Mutating a minibinder against a DinB-like protein

The target is a DinB-like domain-containing protein from the Bacteroidota/Chlorobiota group.

Target sequence: MNQSSINIEARTVLIQLIDSINQLTYDEYTQKIGLLSNATIGEHTRHIIELFQQLLVGYESKNINYDKRKRDIHIQENVDFAIECIANVIQNLEKDNKTLYLTTLYNNQDIITITNYHRELMYNIEHCIHHQAIIKIAFLYFEKTNIDENFGVAKSTIEYREQGIQ

Starting binder sequence: GNAELIEIIERVMLERAARKVVATKDPNDPRVQERVLEEYQAKFLRVYAFLNPGATDEDVARAAARFRERFYALLRRRLREQAAQ

A model of the two together, with the target as the first chain:
């Protein structure tokens, strides 16, 4: 997958997220849902957005630590603000691929892994799709039917389905 | 491009603004309509400015006027549909 393909996929999943949460009232966005271990759609949306934001913030310094992301309750409580944040993420996605250093806490020790922007962008895309699959379950709970069939579906699964149709 | 994203955000903010007016007790009150327009126009223009950092004051004024025009057009359509039910 070349650089433009990764950026296109990231943009695609984030626009799908905008279109999905755009359908929600405040009550639906913030309602705790038992099937989601009492999480809300807003919390899952915040997780998606903040992981992307943490990658983008760390890009300049080359140091990424997703555990250090700031948790902004306004993203999880306000659909309009979440949409604004997603637009901001999309605007900043196009960057040169460069080496990054990922810090992960493992067994009470920081482990530094050498990575790069494209690899971390792929990770964020898959993380986004994971949370979208969870959000899709919440939409079924609210009996909403106007949702893209590919929302929360891995790219490899989409490609397999398209090959089967042809 | 940024033009496509600006159009998506404009549409989304217009839709949400119209739904907010229709959900009030007094959706035909011009003061309610204008208050909601001002709220969502500000949200849209904040994003517009970020997505179009080279925008002149005239560009921003045109974007604001377009949003206002489209808001009232969409709102009139929504209110007619609601009254017909």
């Amino acid at each position: 997958m070349n650089q433009s393909s990764i950026n296109i996929e990231a943009r695609t999943v984030l626009i799908q997220l905008i279109d999905s949460i755009n359908q929600l009232t405040y009550d639906e966005y913030t309602q705790k849902i038992g099937l989601l271990s009492n999480a809300t759609i807003g919390e899952h949306t915040r997780h998606i957005i903040e992981l992307f934001q943490q990658l983008l913030v760390g890009y300049e310094s080359k140091n990424i630590n997703y555990d250090k992301r700031k948790r902004d309750i306004h993203i999880q409580e306000n659909v309009d603000f979440a949409i604004e944040c997603i637009a901001n993420v999309i605007q900043n996605l196009e960057k040169d691929n460069k080496t990054l250093y990922l810090t992960t806490l493992y067994n009470n020790q920081d482990i530094i892994t050498i990575t790069n922007y494209h690899r971390e962008l792929m990770y964020n895309i898959e993380h986004c799709i994971h949370h979208q699959a969870i959000i899709k379950i919440a939409f079924l709970y609210f009996e909403k039917t106007n949702i893209d069939e590919n929302f929360g579906v891995a790219k490899s699964t989409i490609e397999y389905r398209e090959q089967g149709i042809q | 491009g940024n033009a496509e994203l600006i159009e998506i955000i404009e549409r989304v903010m217009l839709e949400r603004a119209a739904r907010k007016v229709v959900a009030t007790k007094d959706p035909n009150d011009p003061r309610v309509q204008e208050r909601v327009l001002e709220e969502y126009q500000a949200k849209f223009l904040r994003v517009y400015a970020f997505l179009n950092p080279g925008a002149t004051d005239e560009d921003v004024a045109r974007a604001a006027a377009r949003f206002r025009e489209r808001f009232y057009a969409l709102l009139r359509r929504r209110l007619r549909e609601q009254a017909a039910q």

All structures and binding effects described here come from computational prediction, not from measurement.

1. What happens when the binder's first helix takes R11→H and M13→V together? Predicted binding is sharply reduced. The original side chains only graze the target, binder R11 at D19 and binder M13 at D80, I83 and E84. Both replacements are shorter, but the variant cannot be placed reliably, so its contacts cannot explain the loss. The starting sequence remains the working design.

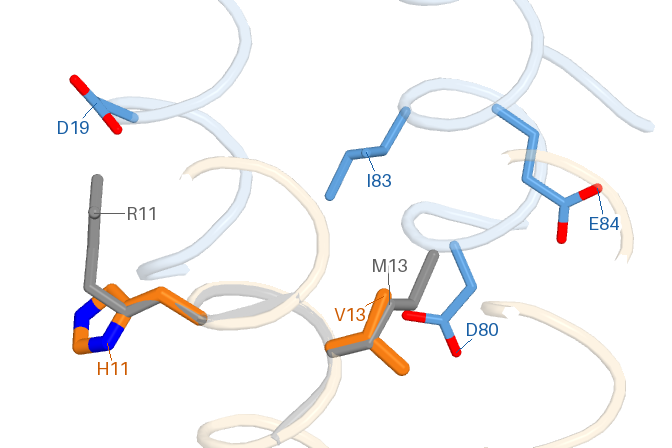
R11→H and M13→V overlaid on the earlier pose, with old side chains in gray, new ones in orange and target D19, D80, I83 and E84 in blue. Only one of the repeated predictions is pictured each time, with dashes for its possible hydrogen bonds; the text counts only contacts that most of the models share.

2. Does E4→Q, early in the first helix, make a difference? Predicted binding is essentially unchanged, and the mutation is not kept. Glutamate forms a salt bridge with target R11, which neutral glutamine merely brushes. That charge pair seems to contribute little.

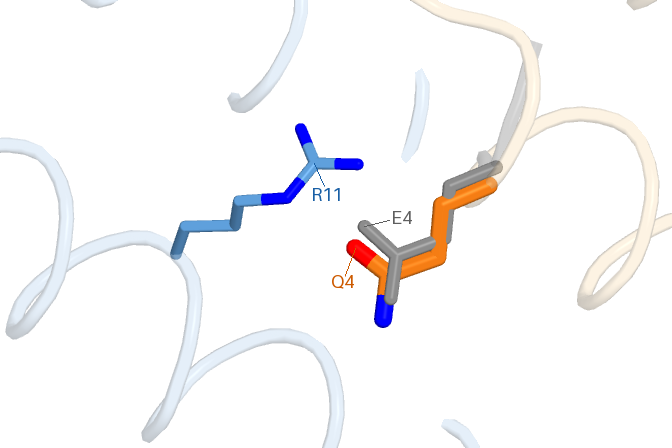
E4→Q beside target R11.

3. How does the second helix take Y40→H and L51→M? The variant ranks far worse. Binder Y40 lies against target D80 and hydrogen-bonds to it, while the smaller histidine hardly reaches it. Methionine preserves leucine's contact with target Q91, and binder M13 and V47 gain packing against target I83 and A87, respectively. Losing the tyrosine is a plausible cause, though neither mutation is tested alone.

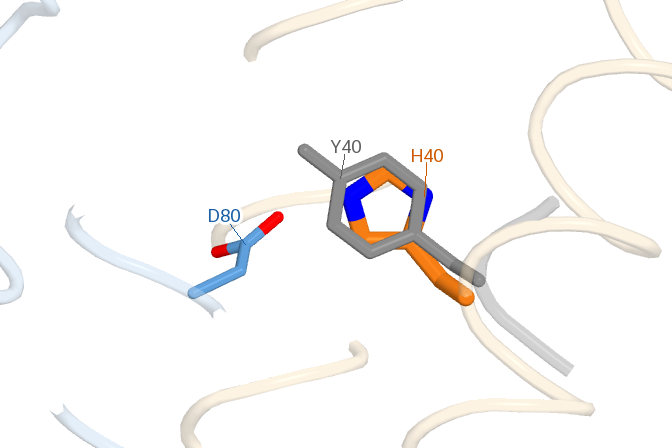
Y40→H beside target D80.

4. What about R16→K in the first helix with Y40→L in the second? Predicted affinity falls steeply, and no dependable pose emerges. In the working design, R16 hydrogen-bonds to the target backbone at N22 and L24, rests against V79 and forms a salt bridge with D80. Lysine keeps the charge but lacks arginine's branched set of donors, and leucine cannot supply tyrosine's hydrogen bond to target D80. Either change could matter.

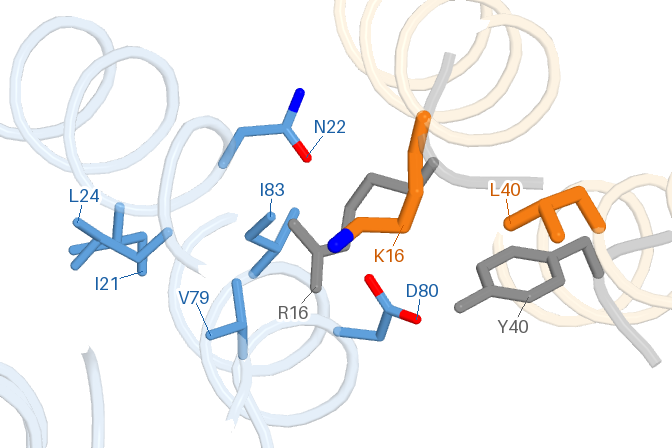
R16→K and Y40→L with target I21, N22, L24, V79, D80 and I83.

5. What if E4→Q is paired with R46→A in the second helix? The modelled interaction gets weaker. The salt bridge to target R11 disappears again, and alanine also gives up the one to target E84. Since E4→Q alone has little effect, the charge pair with E84 looks like the more valuable one.

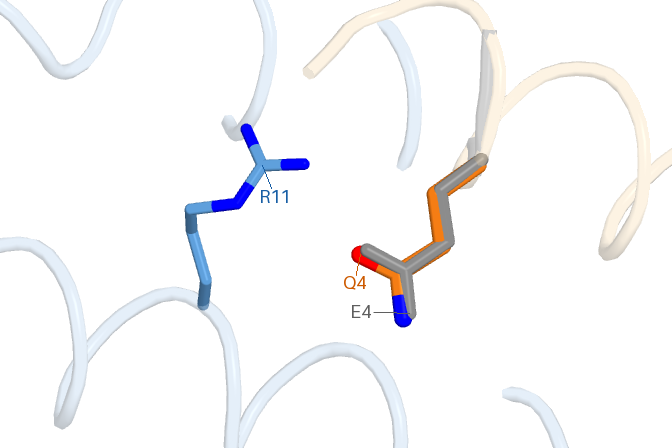
E4→Q, one mutation of this pair, near target R11.

6. How do N2→T in the opening loop and E15→V in the first helix fare? Together they rank far worse. Threonine maintains the hydrogen bond to target Q91. Valine, however, has no polar group to replace glutamate's bond to target N22, and binder R19 loses a hydrogen bond to N22 as well. This suggests that the damage lies around that asparagine, although the two mutations are not separated.

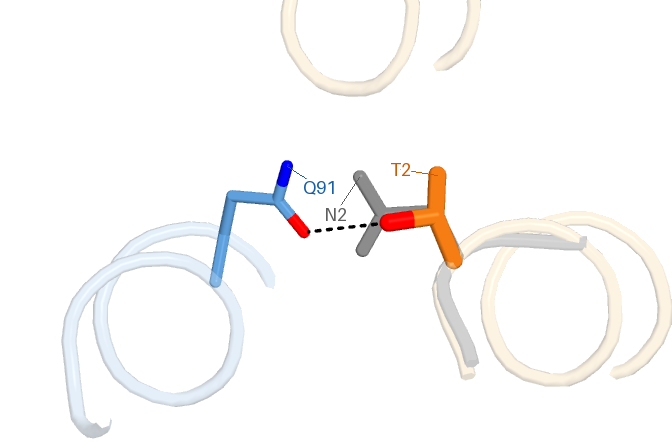
N2→T beside target Q91.

7. What does an aromatic ring in the first helix, M13→F, do? Predicted affinity rises. Where methionine only skims target D80, I83 and E84, phenylalanine nestles against them, and binder V12 gains contact with target I18. The broad, rigid ring probably covers the isoleucine and the carbon portions of the acidic side chains more fully. This variant becomes the working design.

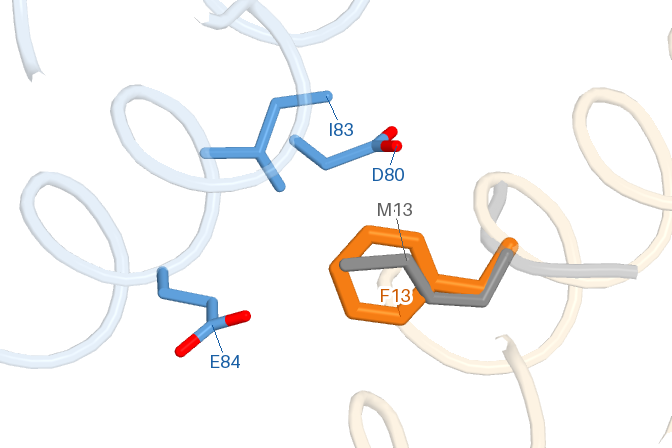
M13→F with target D80, I83 and E84.

8. And if that same position becomes alanine, F13→A? The modelled interaction gets much weaker. Alanine makes no lasting contact with the target, and packing is also lost between binder V12 and target I18 and between binder R16 and target D80. Bulk here appears to help seat the neighboring residues too.

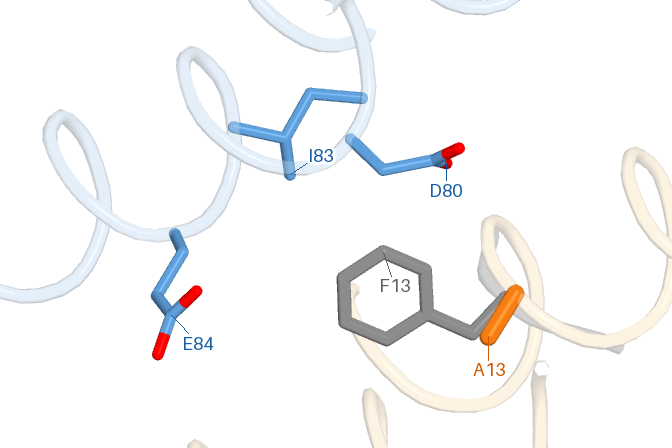
F13→A with target D80, I83 and E84.

9. What comes of R46→E and L51→F, both in the second helix? Predicted binding is greatly reduced, and the binder's placement becomes uncertain. The first mutation puts a negative charge where arginine pairs with target E84, and the second enlarges the side chain that meets target Q91. Repulsion and crowding are reasonable guesses, but there is no trustworthy pose to check them against.

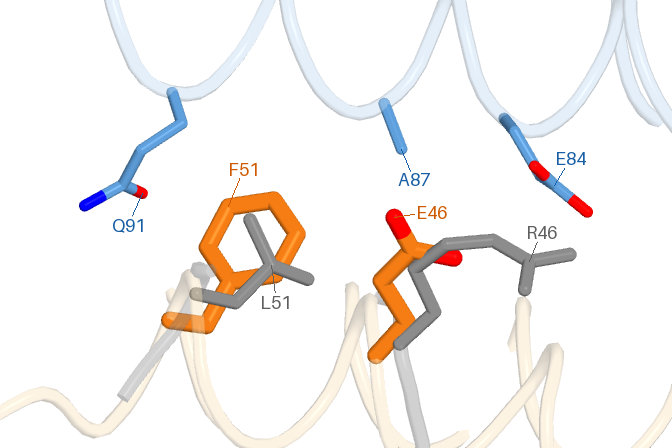
R46→E and L51→F with target E84, A87 and Q91.

10. How does the first helix respond to L5→Q? The variant ranks far worse. Leucine makes a hydrophobic contact with target I90, whereas polar glutamine finds no stable partner. Other contacts go with it: binder N2's hydrogen bond to target Q91, and the packing of binder I9 and R16 against target A87 and D80. L5 may anchor this end of the helix.

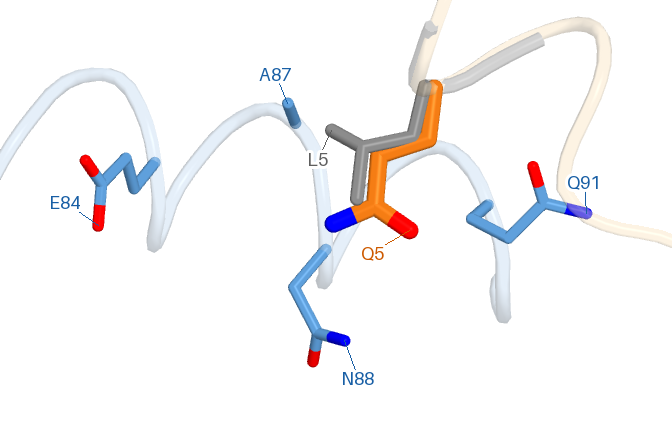
L5→Q near target E84, A87, N88 and Q91, with the old binder overlaid on the new pose.

11. What is the effect of E15→Q in the first helix plus F50→M in the second? Predicted binding is improved. Glutamine, unlike the earlier valine, retains the hydrogen bond to target N22, and it removes a negative charge facing a fairly acidic site. Flexible methionine keeps phenylalanine's contact with target N88 and adds A87. Either could account for the gain, and both join F13 in the working design.

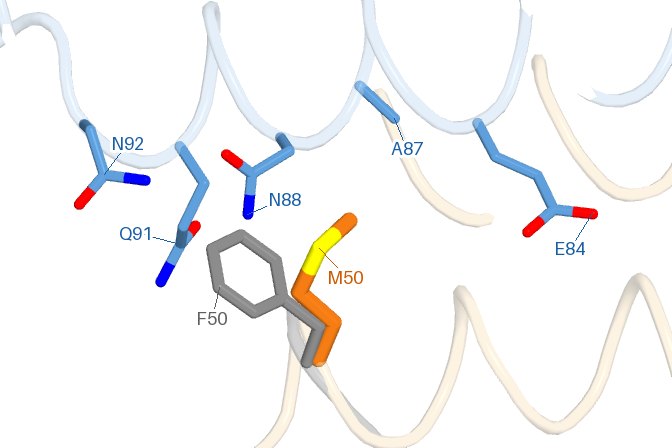
F50→M with target E84, A87, N88, Q91 and N92.

12. Where do V12→L and R19→Q, both in the first helix, lead? Predicted affinity falls a long way. Valine fits against target I18, N22 and I83, but the larger leucine holds only N22. Glutamine loses arginine's hydrogen bonds to N22, including the backbone one. Binder Q15 also lets go of N22, binder I9 leaves target A87, and a salt bridge that the working design makes from its R11 to target D19 breaks. The helix may sit less snugly, through either mutation or both.

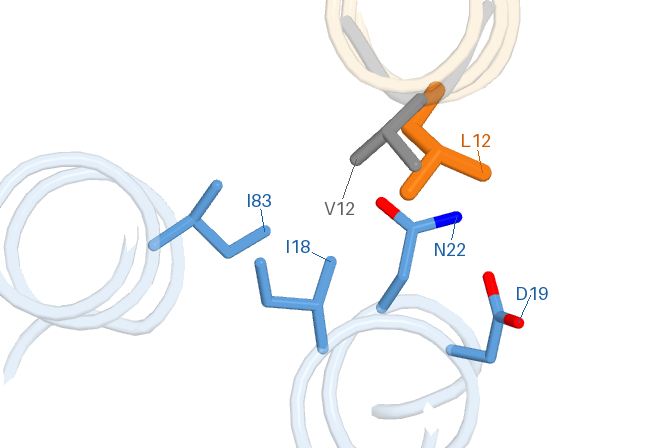
V12→L with target I18, D19, N22 and I83.

13. Does A3→P, at the start of the first helix, change anything? The variant ranks about the same and is set aside. Neither residue engages the target consistently, and proline is generally easier to accommodate in a helix's first turn than in its middle.

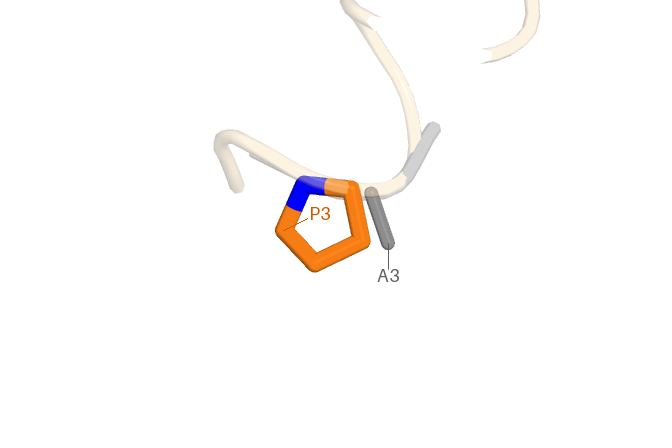
A3→P, with no target residue close enough to show.

14. What about removing a hydroxyl from the second helix with Y48→F? Predicted affinity holds roughly level, and Y48 stays. Neither ring has a persistent contact with the target, so the hydroxyl seems to play no part at the interface.

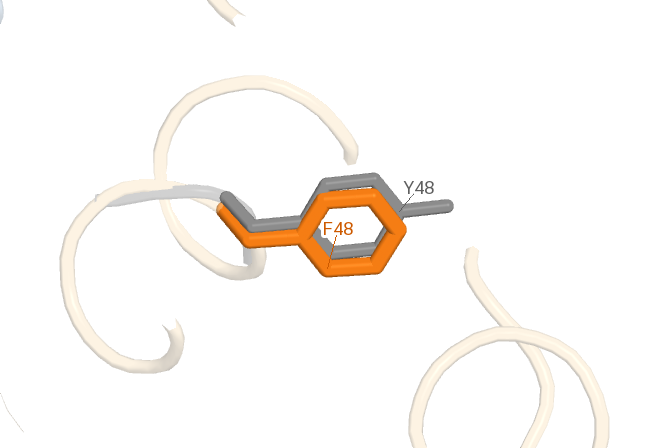
Y48→F, with no target residue nearby.

15. How does a charge reversal in a binder loop, K25→E, play out? The modelled interaction is about as strong as before, and K25 is retained. Neither lysine nor glutamate finds a regular partner on the target, which probably explains the indifference to charge.

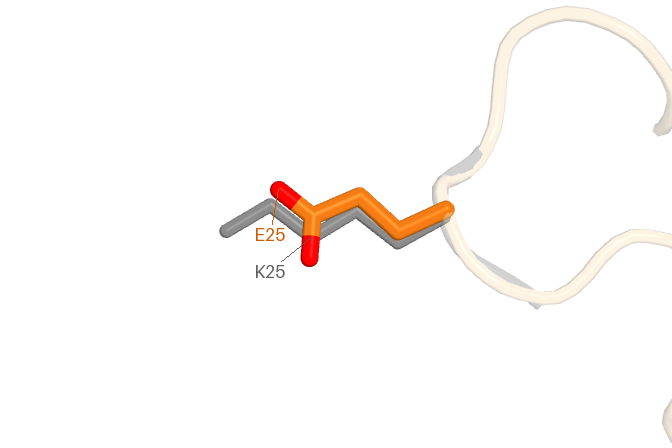
K25→E, with the old binder overlaid on the new pose and no target residue in range.

16. What happens with V12→M alone in the first helix? Predicted binding is reduced. Methionine touches target I18 and N22 but loses valine's contact with I83. Binder R11's salt bridge to target D19 and a hydrogen bond from binder R19 to target N22 also disappear. As with leucine, a longer side chain seems to fit this spot less well than compact valine.

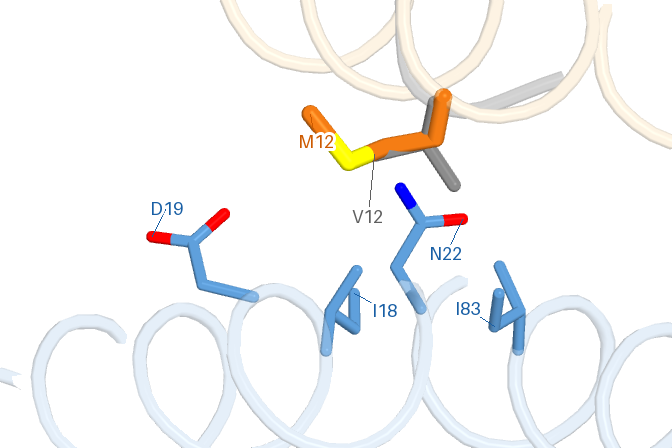
V12→M with target I18, D19, N22 and I83.

17. Do E38→R in the second helix and R70→K in the third shift the result? Predicted binding is practically unchanged, and neither is adopted. These positions make no sustained contact with the target before or after mutation.

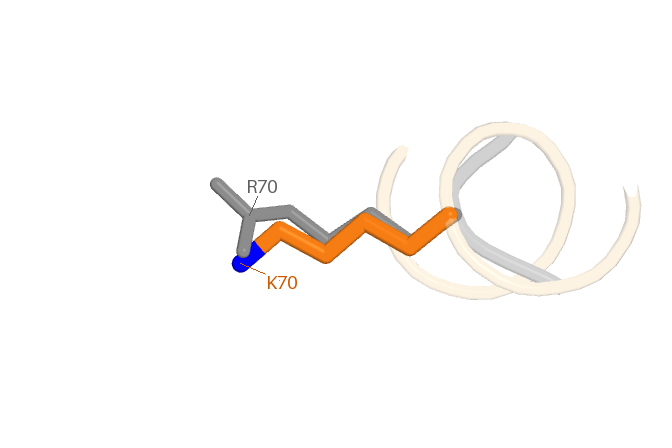
R70→K, with no target residue near enough to draw.

The best design overall is variant 11, which carries M13→F, E15→Q and F50→M. It ranks far better than the starting binder, and its interface is predicted with confidence.

Final binder sequence: GNAELIEIIERVFLQRAARKVVATKDPNDPRVQERVLEEYQAKFLRVYAMLNPGATDEDVARAAARFRERFYALLRRRLREQAAQ

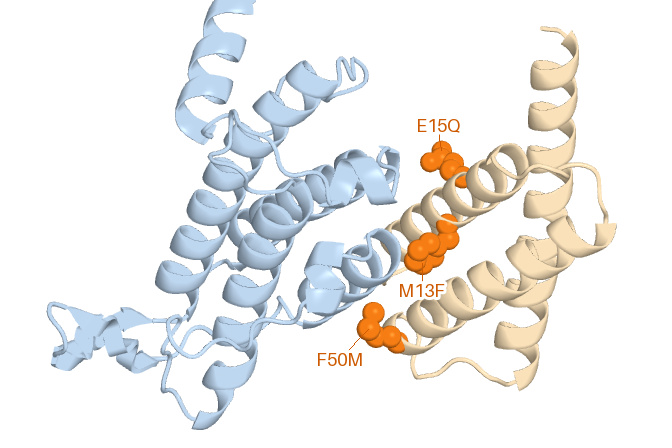
The final complex, with the target in pale blue, the binder in pale orange and the side chains changed by M13→F, E15→Q and F50→M as orange spheres.

Against this target, the predictions favor a hydrophobic stripe along the binder's first helix: L5 against target I90, I8 against I15 and I9 against A87, followed by a compact valine at position 12 and a large aromatic at 13, both meeting target I83. On the second helix, binder V47, M50 and L51 cover target E84, A87, N88 and Q91, though methionine at 50 is supported only in combination with glutamine at 15.

They also favor polar partners around that stripe. Binder Q15, R16 and R19 hydrogen-bond to target N22. Binder R16 and K43 offer positive charge to target D80, with Y40 adding a hydrogen bond, and binder R11 and R46 pair with target D19 and E84.

The changes to avoid, by these predictions, are a polar residue at binder position 5, a longer one at 12, a small one at 13 and, probably, loss of the positive charge at 46. Disturbing the hydrogen bonds to target N22 or D80 also looks costly, though that evidence comes mostly from paired mutations. The substitutions tried at binder positions 3, 4, 25, 38, 48 and 70 make little predicted difference.